Substitutions in a minibinder against a Chloroflexota cupin

The target is a cupin from Chloroflexota: MYFFDESELTEINRAEGVVLKTLWGEKIMMSLVELSAGAIVPEHVHENEQAGLVLEGEFEFIIGNESKLISKGEYYMIPGNIPHKVITGTKPARALDIFSPPREDYKR

The starting binder is: DLAEVIALYQRVQGTKLRLAEYQQQLVEARKRVKKSKAQAGKKGKKGQQQAKEDEADKAELEQQVLSAELAIPNTQRMLAAAIKEYIAENQ

Modelled complex:
Amino acid sequence: MYFFDESELTEINRAEGVVLKTLWGEKIMMSLVELSAGAIVPEHVHENEQAGLVLEGEFEFIIGNESKLISKGEYYMIPGNIPHKVITGTKPARALDIFSPPREDYKR
Amino acid sequence: DLAEVIALYQRVQGTKLRLAEYQQQLVEARKRVKKSKAQAGKKGKKGQQQAKEDEADKAELEQQVLSAELAIPNTQRMLAAAIKEYIAENQ
Repeated sequence: MYFFDESELTEINRAEGVVLKTLWGEKIMMSLVELSAGAIVPEHVHENEQAGLVLEGEFEFIIGNESKLISKGEYYMIPGNIPHKVITGTKPARALDIFSPPREDYKR
Repeated sequence: DLAEVIALYQRVQGTKLRLAEYQQQLVEARKRVKKSKAQAGKKGKKGQQQAKEDEADKAELEQQVLSAELAIPNTQRMLAAAIKEYIAENQ
């Protein structure tokens, strides 16, 4: 199967107010991230390289020793093993994350 | 904006209720992990798979608890700011 509806993705309750919808191949994972207002993704680290794009809204992204209020249309690239966390403000946000290799813990 | 105040208030109250529920579920998940780990050696691969699944369920609940604990003060701060702004706009 080459084409996917959002409802066909694997849904993961990553944390309170943080829902992921994922799909993966051999080398690449896509993860649609949905953030409720006020949600926090606690600081974490993984070996996987992560790219992303904010699709809607905005959130504060702390990556290593840098931080930015990142908003719709803005991109990020996080090398493996760099700690990062997300602080969502007063409105919900959505982002597309891409991991290589796929996150095994995001496969369900 | 009154709608924003209401939504943030509801978010704070809802998160508090869900935190209590997560904490209760985490207590039960810890019991399941202890039981399934104790039985994993006796039941072979099926028992080992059950213990792995129980550990994953516990870990998910731990993340829900941590995130909710952090989100509550963050959302309360935003609610307080929204209330002050609403009052200033409607004095």

Every structure and every change in binding described here comes from prediction, not measurement.

Q: What does Q63F, in the binder's second helix, do to the starting design?

A: Predicted binding is much stronger, making this the running best. Gln63 hydrogen-bonds to the target's Arg14, whereas Phe63 lies against Arg14, Val41, Pro42 and His44. The ring probably buries enough of this partly nonpolar patch to outweigh contacts lost elsewhere with target Glu16.

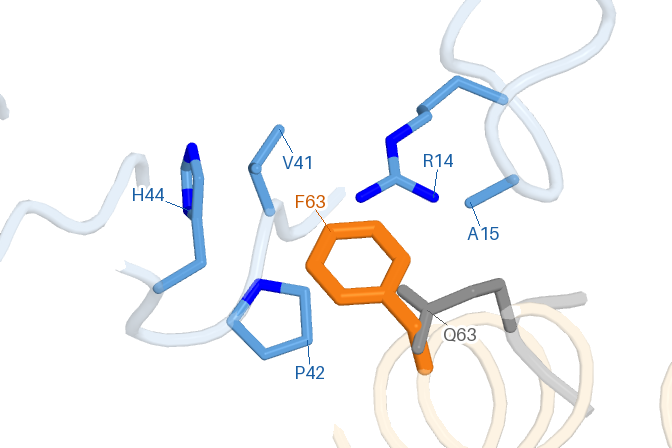
Q63F, with the old side chain gray, the new one orange, and target Arg14, Val41, Pro42 and His44 blue. Here and below, any dashes link polar atoms that lie close in one sampled model; a bond that most other predictions lack is treated as absent in the text.

Q: How does F63Q/M78N compare with the running best?

A: It is expected to reduce affinity sharply, and no reliable bound arrangement emerges. The binder gives up both its Phe63 ring and Met78, which rests on target Gly89 and Thr90. Reversing the previous gain could explain the loss, leaving the effect of Asn78 unknown.

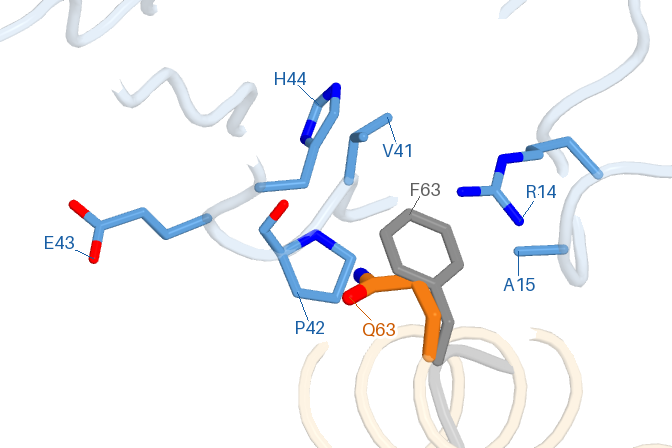
F63Q overlaid on the earlier pose, near target Arg14, Val41, Pro42 and His44.

Q: What happens with F63S/T75F?

A: Predicted binding is far weaker, and the binder's placement becomes uncertain. Serine is presumably too small to cover the patch under Phe63. Binder Thr75 only grazes target Ala37 and Gly38, and a ring there does not rescue the design.

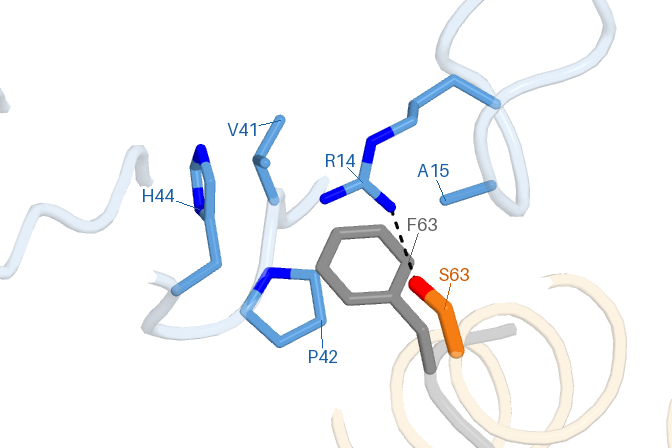
F63S beside target Arg14, Val41, Pro42 and His44.

Q: What is the effect of T15A, in the binder's first helix?

A: Affinity is expected to fall. Both threonine and alanine touch target Glu16, so the contacts offer no clear cause. The larger, branched threonine may fit more snugly against that loop residue.

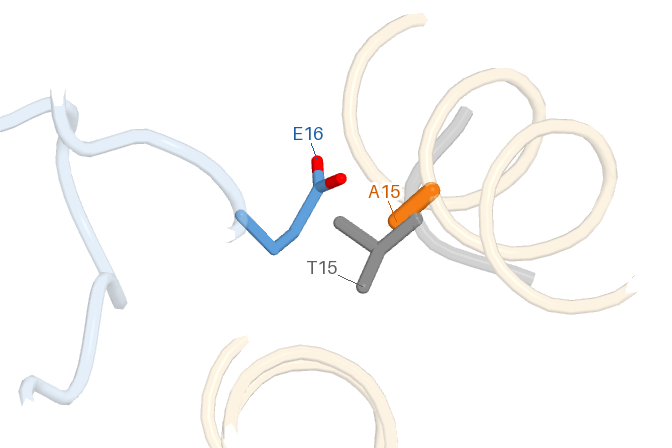
T15A next to target Glu16.

Q: How does Y22F, on the same helix, fare?

A: Predicted binding is much weaker. Either ring only brushes target Glu16, while contacts shift elsewhere: some form, but the second helix loses some packing on target Ala15, Ile40 and Pro42. A polar tip at position 22 may matter, though the size of the loss is unexplained.

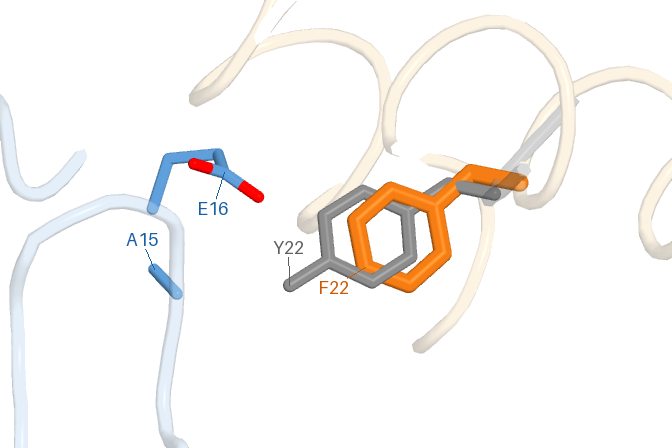
Y22F with target Ala15 and Glu16.

Q: What follows from E4L, near the binder's N terminus?

A: It is expected to enhance affinity and joins Q63F in the running best. Both side chains scarcely reach target Thr90, so contacts do not explain the gain. Removing a negative charge may help against this acidic target.

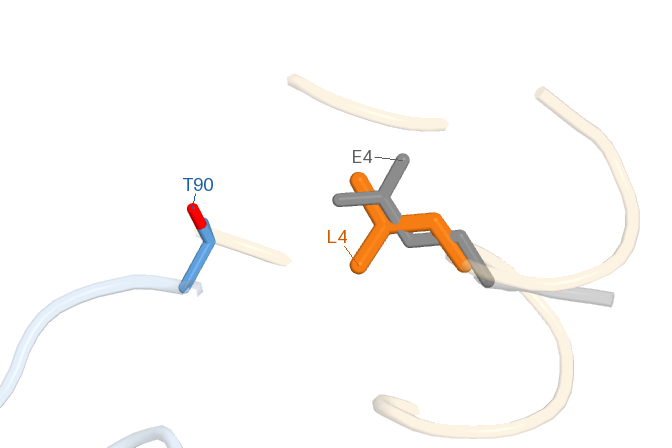
E4L near target Thr90.

Q: What does L8A/M78A do?

A: Predicted binding weakens greatly, with no dependable model of the complex. Binder Leu8 lightly touches target Ala37, and Met78 covers the target's Gly89 and Thr90. Shortening both probably removes useful nonpolar surface, although their shares cannot be separated.

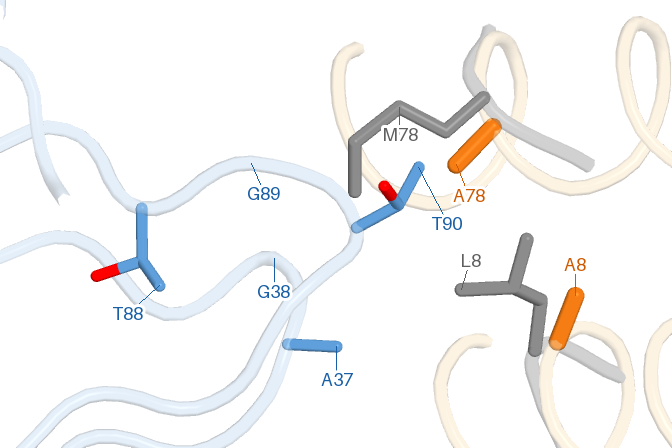
L8A/M78A overlaid on the earlier pose, near target Ala37, Gly89 and Thr90.

Q: How does the binder respond to T15V/Y22R?

A: Predicted binding is about the same, so the running best stands. Valine, shaped like threonine, keeps the packing on target Glu16. Tyr22 hydrogen-bonds to the Glu16 backbone in the running best, whereas Arg22 just skims target Asn13. That bond therefore seems dispensable, at least in this pairing.

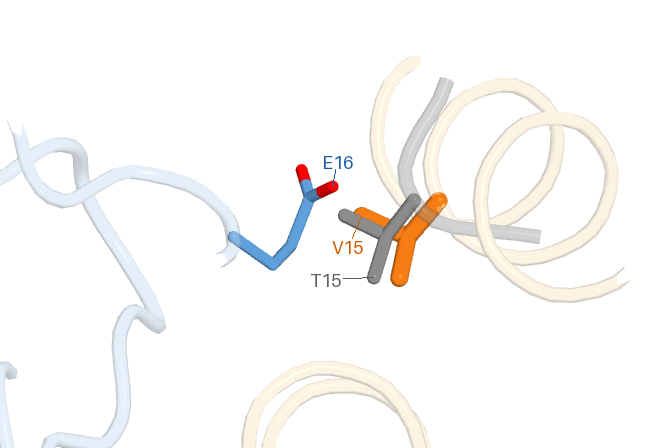
T15V beside target Glu16.

Q: What comes of Q64L/M78L, both in the second helix?

A: Predicted binding is stronger, and both substitutions are carried forward. Leu64 gives up glutamine's hydrogen bonds to the backbone of target Asn13 and Arg14 but stays against Ala15. Leu78 covers target Gly89 and Thr90 as methionine does. Among other shifts, binder Thr15 and Tyr22 gain hydrogen bonds to the side chain of target Glu16. Leucine may suit these small target residues, but neither substitution can be credited alone.

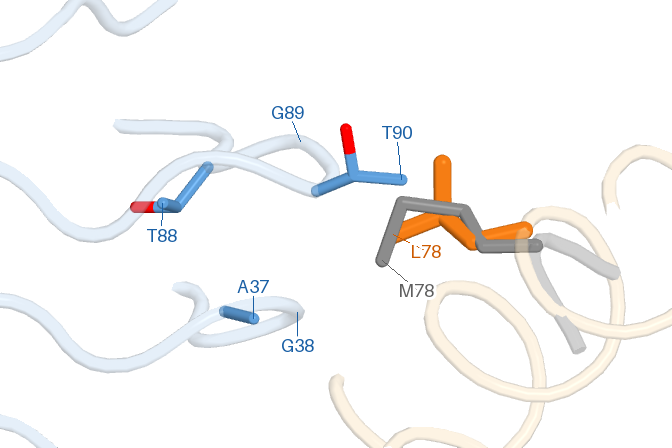
M78L with target Thr88, Gly89 and Thr90.

Q: Does L64V change anything?

A: Expected affinity holds roughly level, and Leu64 stays. The shorter valine draws back from target Ala15, while binder Ser67 gains a hydrogen bond to the backbone of target Ile40. Close packing at position 64 appears optional.

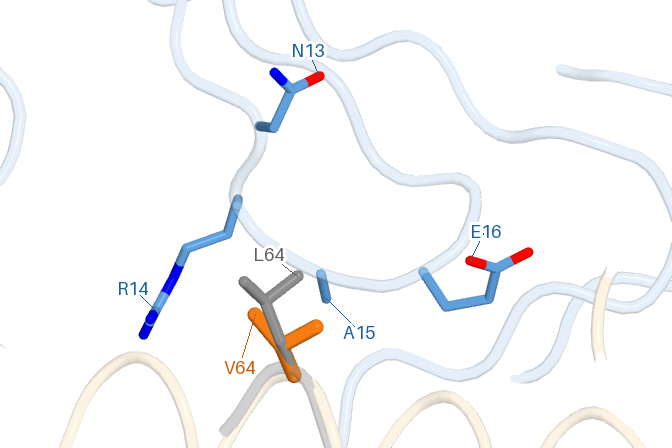
L64V alongside target Asn13, Arg14, Ala15 and Glu16.

Q: What is the outcome of T15Y/S67R?

A: A large drop in affinity is predicted, and the binder cannot be placed reliably. Its Thr15 hydrogen-bonds to target Glu16, while its Ser67 bonds to that residue's backbone and nestles against Ala15 and Pro42. Much bulkier side chains probably crowd these close quarters, though either could be responsible.

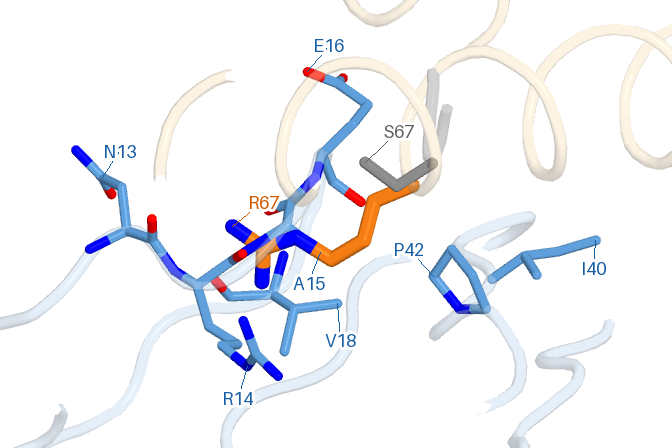
S67R overlaid on the earlier pose, among target Ala15, Glu16, Ile40 and Pro42.

Q: How does N74M/L78K turn out?

A: Predicted binding is far weaker, with no convincing bound position. Binder Asn74 hydrogen-bonds to the backbone of target Gly38 and Thr88 and leans on Ile40. Methionine lacks the amide for that bridge, and lysine puts a charge where Leu78 meets the target's loop. Either change could plausibly do the damage.

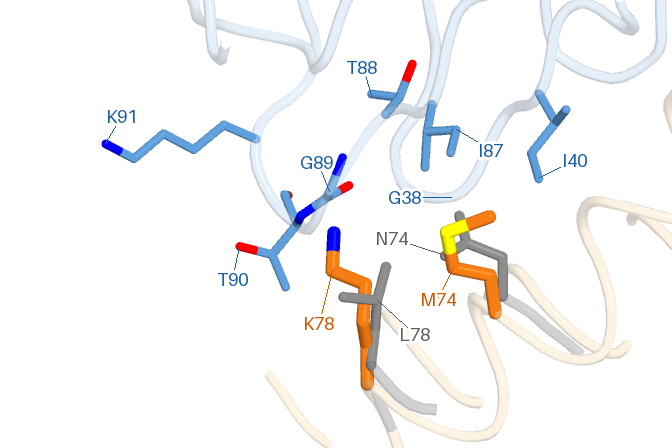
N74M/L78K overlaid on the earlier pose, near target Gly38, Ile40, Thr88 and Thr90.

Q: What about L66T?

A: Predicted binding is essentially unchanged, and the running best keeps Leu66. Threonine still rests on target Pro42, which suggests that a smaller, more polar residue can supply this contact.

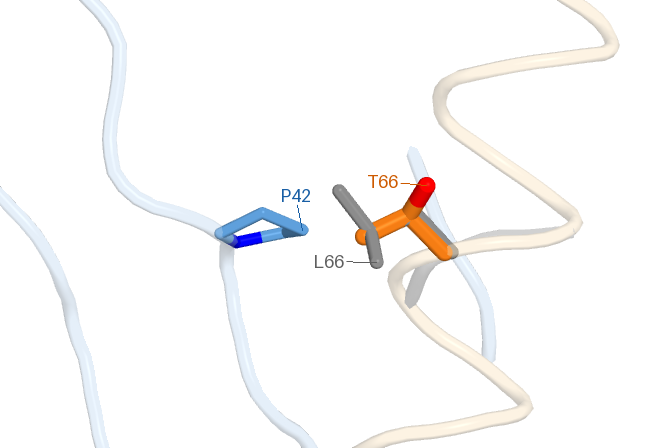
L66T next to target Pro42.

Q: What effect does E55A have?

A: No real change in affinity is expected, and the substitution is not kept. Neither residue at this second-helix position makes lasting contact with the target, which probably explains the indifference.

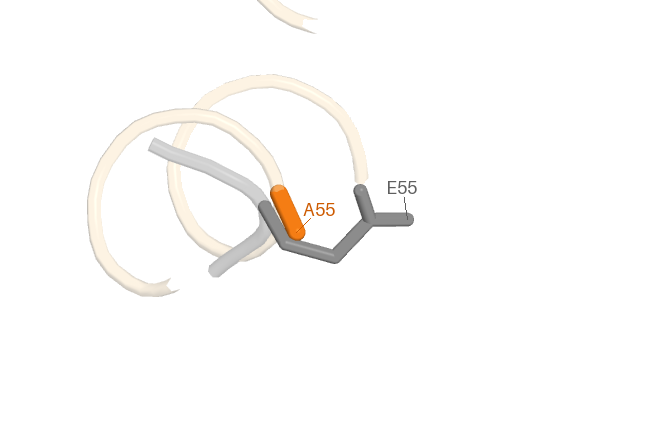
E55A, with no target residue close enough to be drawn.

Q: Where does F63N leave the design?

A: Its predicted binding is weaker. Phe63 spans target Arg14, Ala15, Val41, Pro42 and His44, while asparagine hardly reaches Arg14. Binder Thr15 also loses its hydrogen bond to target Glu16. This single substitution supports the inference that the patch favors a broad hydrophobic side chain.

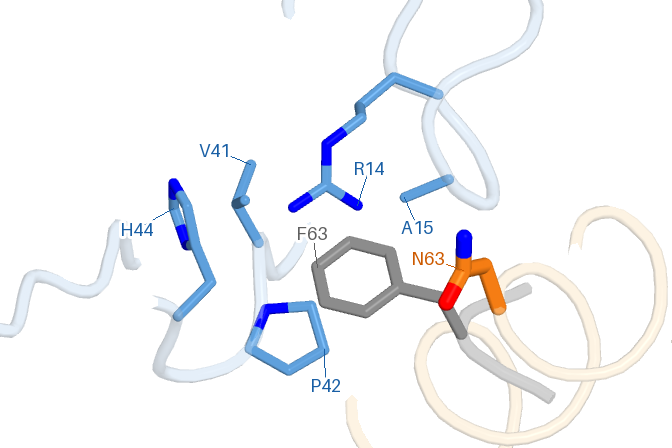
F63N with target Arg14, Ala15, Val41, Pro42 and His44.

Q: How does L4G compare?

A: Predicted binding is similar, so Leu4 remains. Glycine loses even the faint contact with target Thr90 at no evident cost. The earlier gain from E4L thus seems to come from removing glutamate more than from adding leucine.

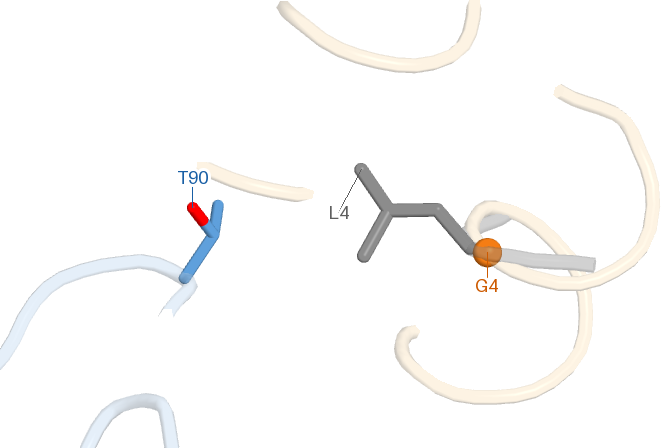
L4G near target Thr90.

Q: What results from A71V, in the second helix?

A: It is expected to reduce affinity. Ala71 sits lightly over target Gly38, Ala39 and Ile40, and valine presses on these and on Glu16. Binder Arg11 loses its salt bridge to Glu16, and Tyr22 its packing there. The added bulk may disturb interactions worth more than those it creates.

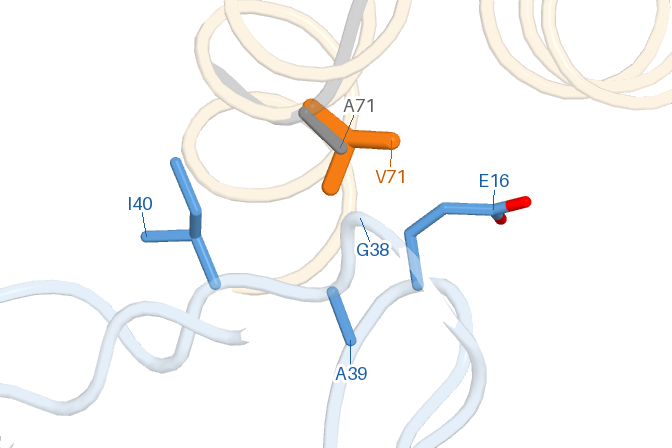
A71V among target Glu16, Gly38, Ala39 and Ile40.

Q: What does R11E/A68S do?

A: Predicted binding is much weaker, and the complex has no trustworthy arrangement. Binder Arg11 forms a salt bridge with target Glu16, so a glutamate there probably repels it. Serine also adds a hydroxyl where binder Ala68 lies against Glu16, and the two effects are not separated.

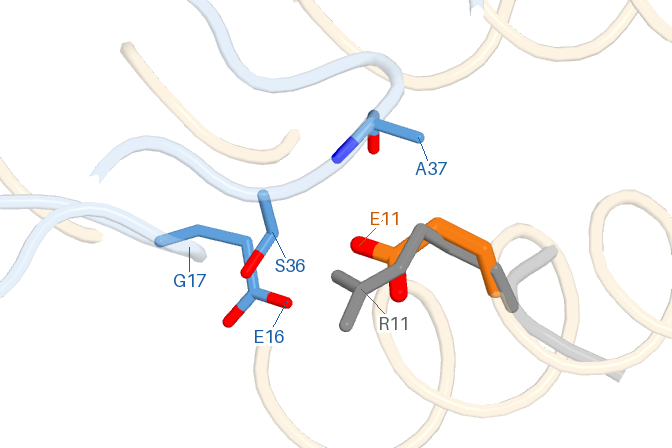
R11E overlaid on the earlier pose, near target Glu16, Gly17, Ser36 and Ala37.

The best design overall carries E4L/Q63F/Q64L/M78L, with a confidently modelled interface and much stronger predicted binding than the start: DLALVIALYQRVQGTKLRLAEYQQQLVEARKRVKKSKAQAGKKGKKGQQQAKEDEADKAELEFLVLSAELAIPNTQRLLAAAIKEYIAENQ

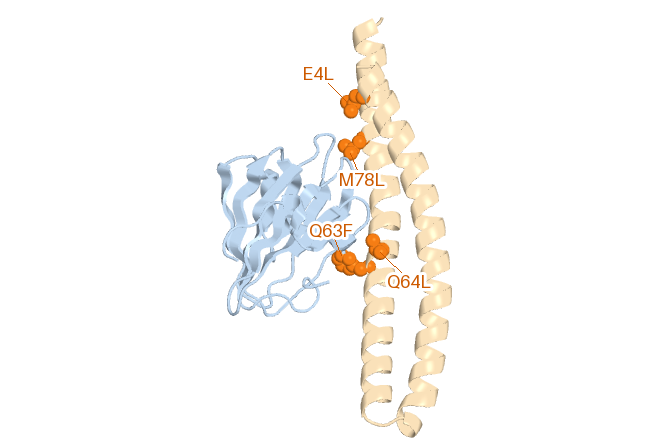
The whole final complex, with the target pale blue, the binder pale orange and side chains that differ from the start as orange spheres.

Against this target, the predictions favor a broad hydrophobic ring at binder position 63, covering the target's patch from Arg14 and Ala15 across to Val41, Pro42 and His44. They also favor surrounding target Glu16, with salt bridges from binder Arg11 and Arg18, hydrogen bonds from Thr15 and Tyr22, and packing from Ala68, although valine and arginine together can stand in at 15 and 22. Along the second helix, the preferred design has small residues at 67 and 71, Leu70 on target Ile40 and Pro42, an amide at 74 to bond with the target's backbone, and a nonpolar side chain at 78 over target Gly89 and Thr90.

Binder positions 55, 64 and 66 tolerate some change. The predictions argue against glutamate at 4, alanine at 15, phenylalanine at 22, smaller polar residues at 63 and added bulk at 71. On the less direct evidence of paired substitutions, they also discourage a negative charge at 11, large residues at 15 and 67, loss of the amide at 74, and tiny, polar or charged residues at 78.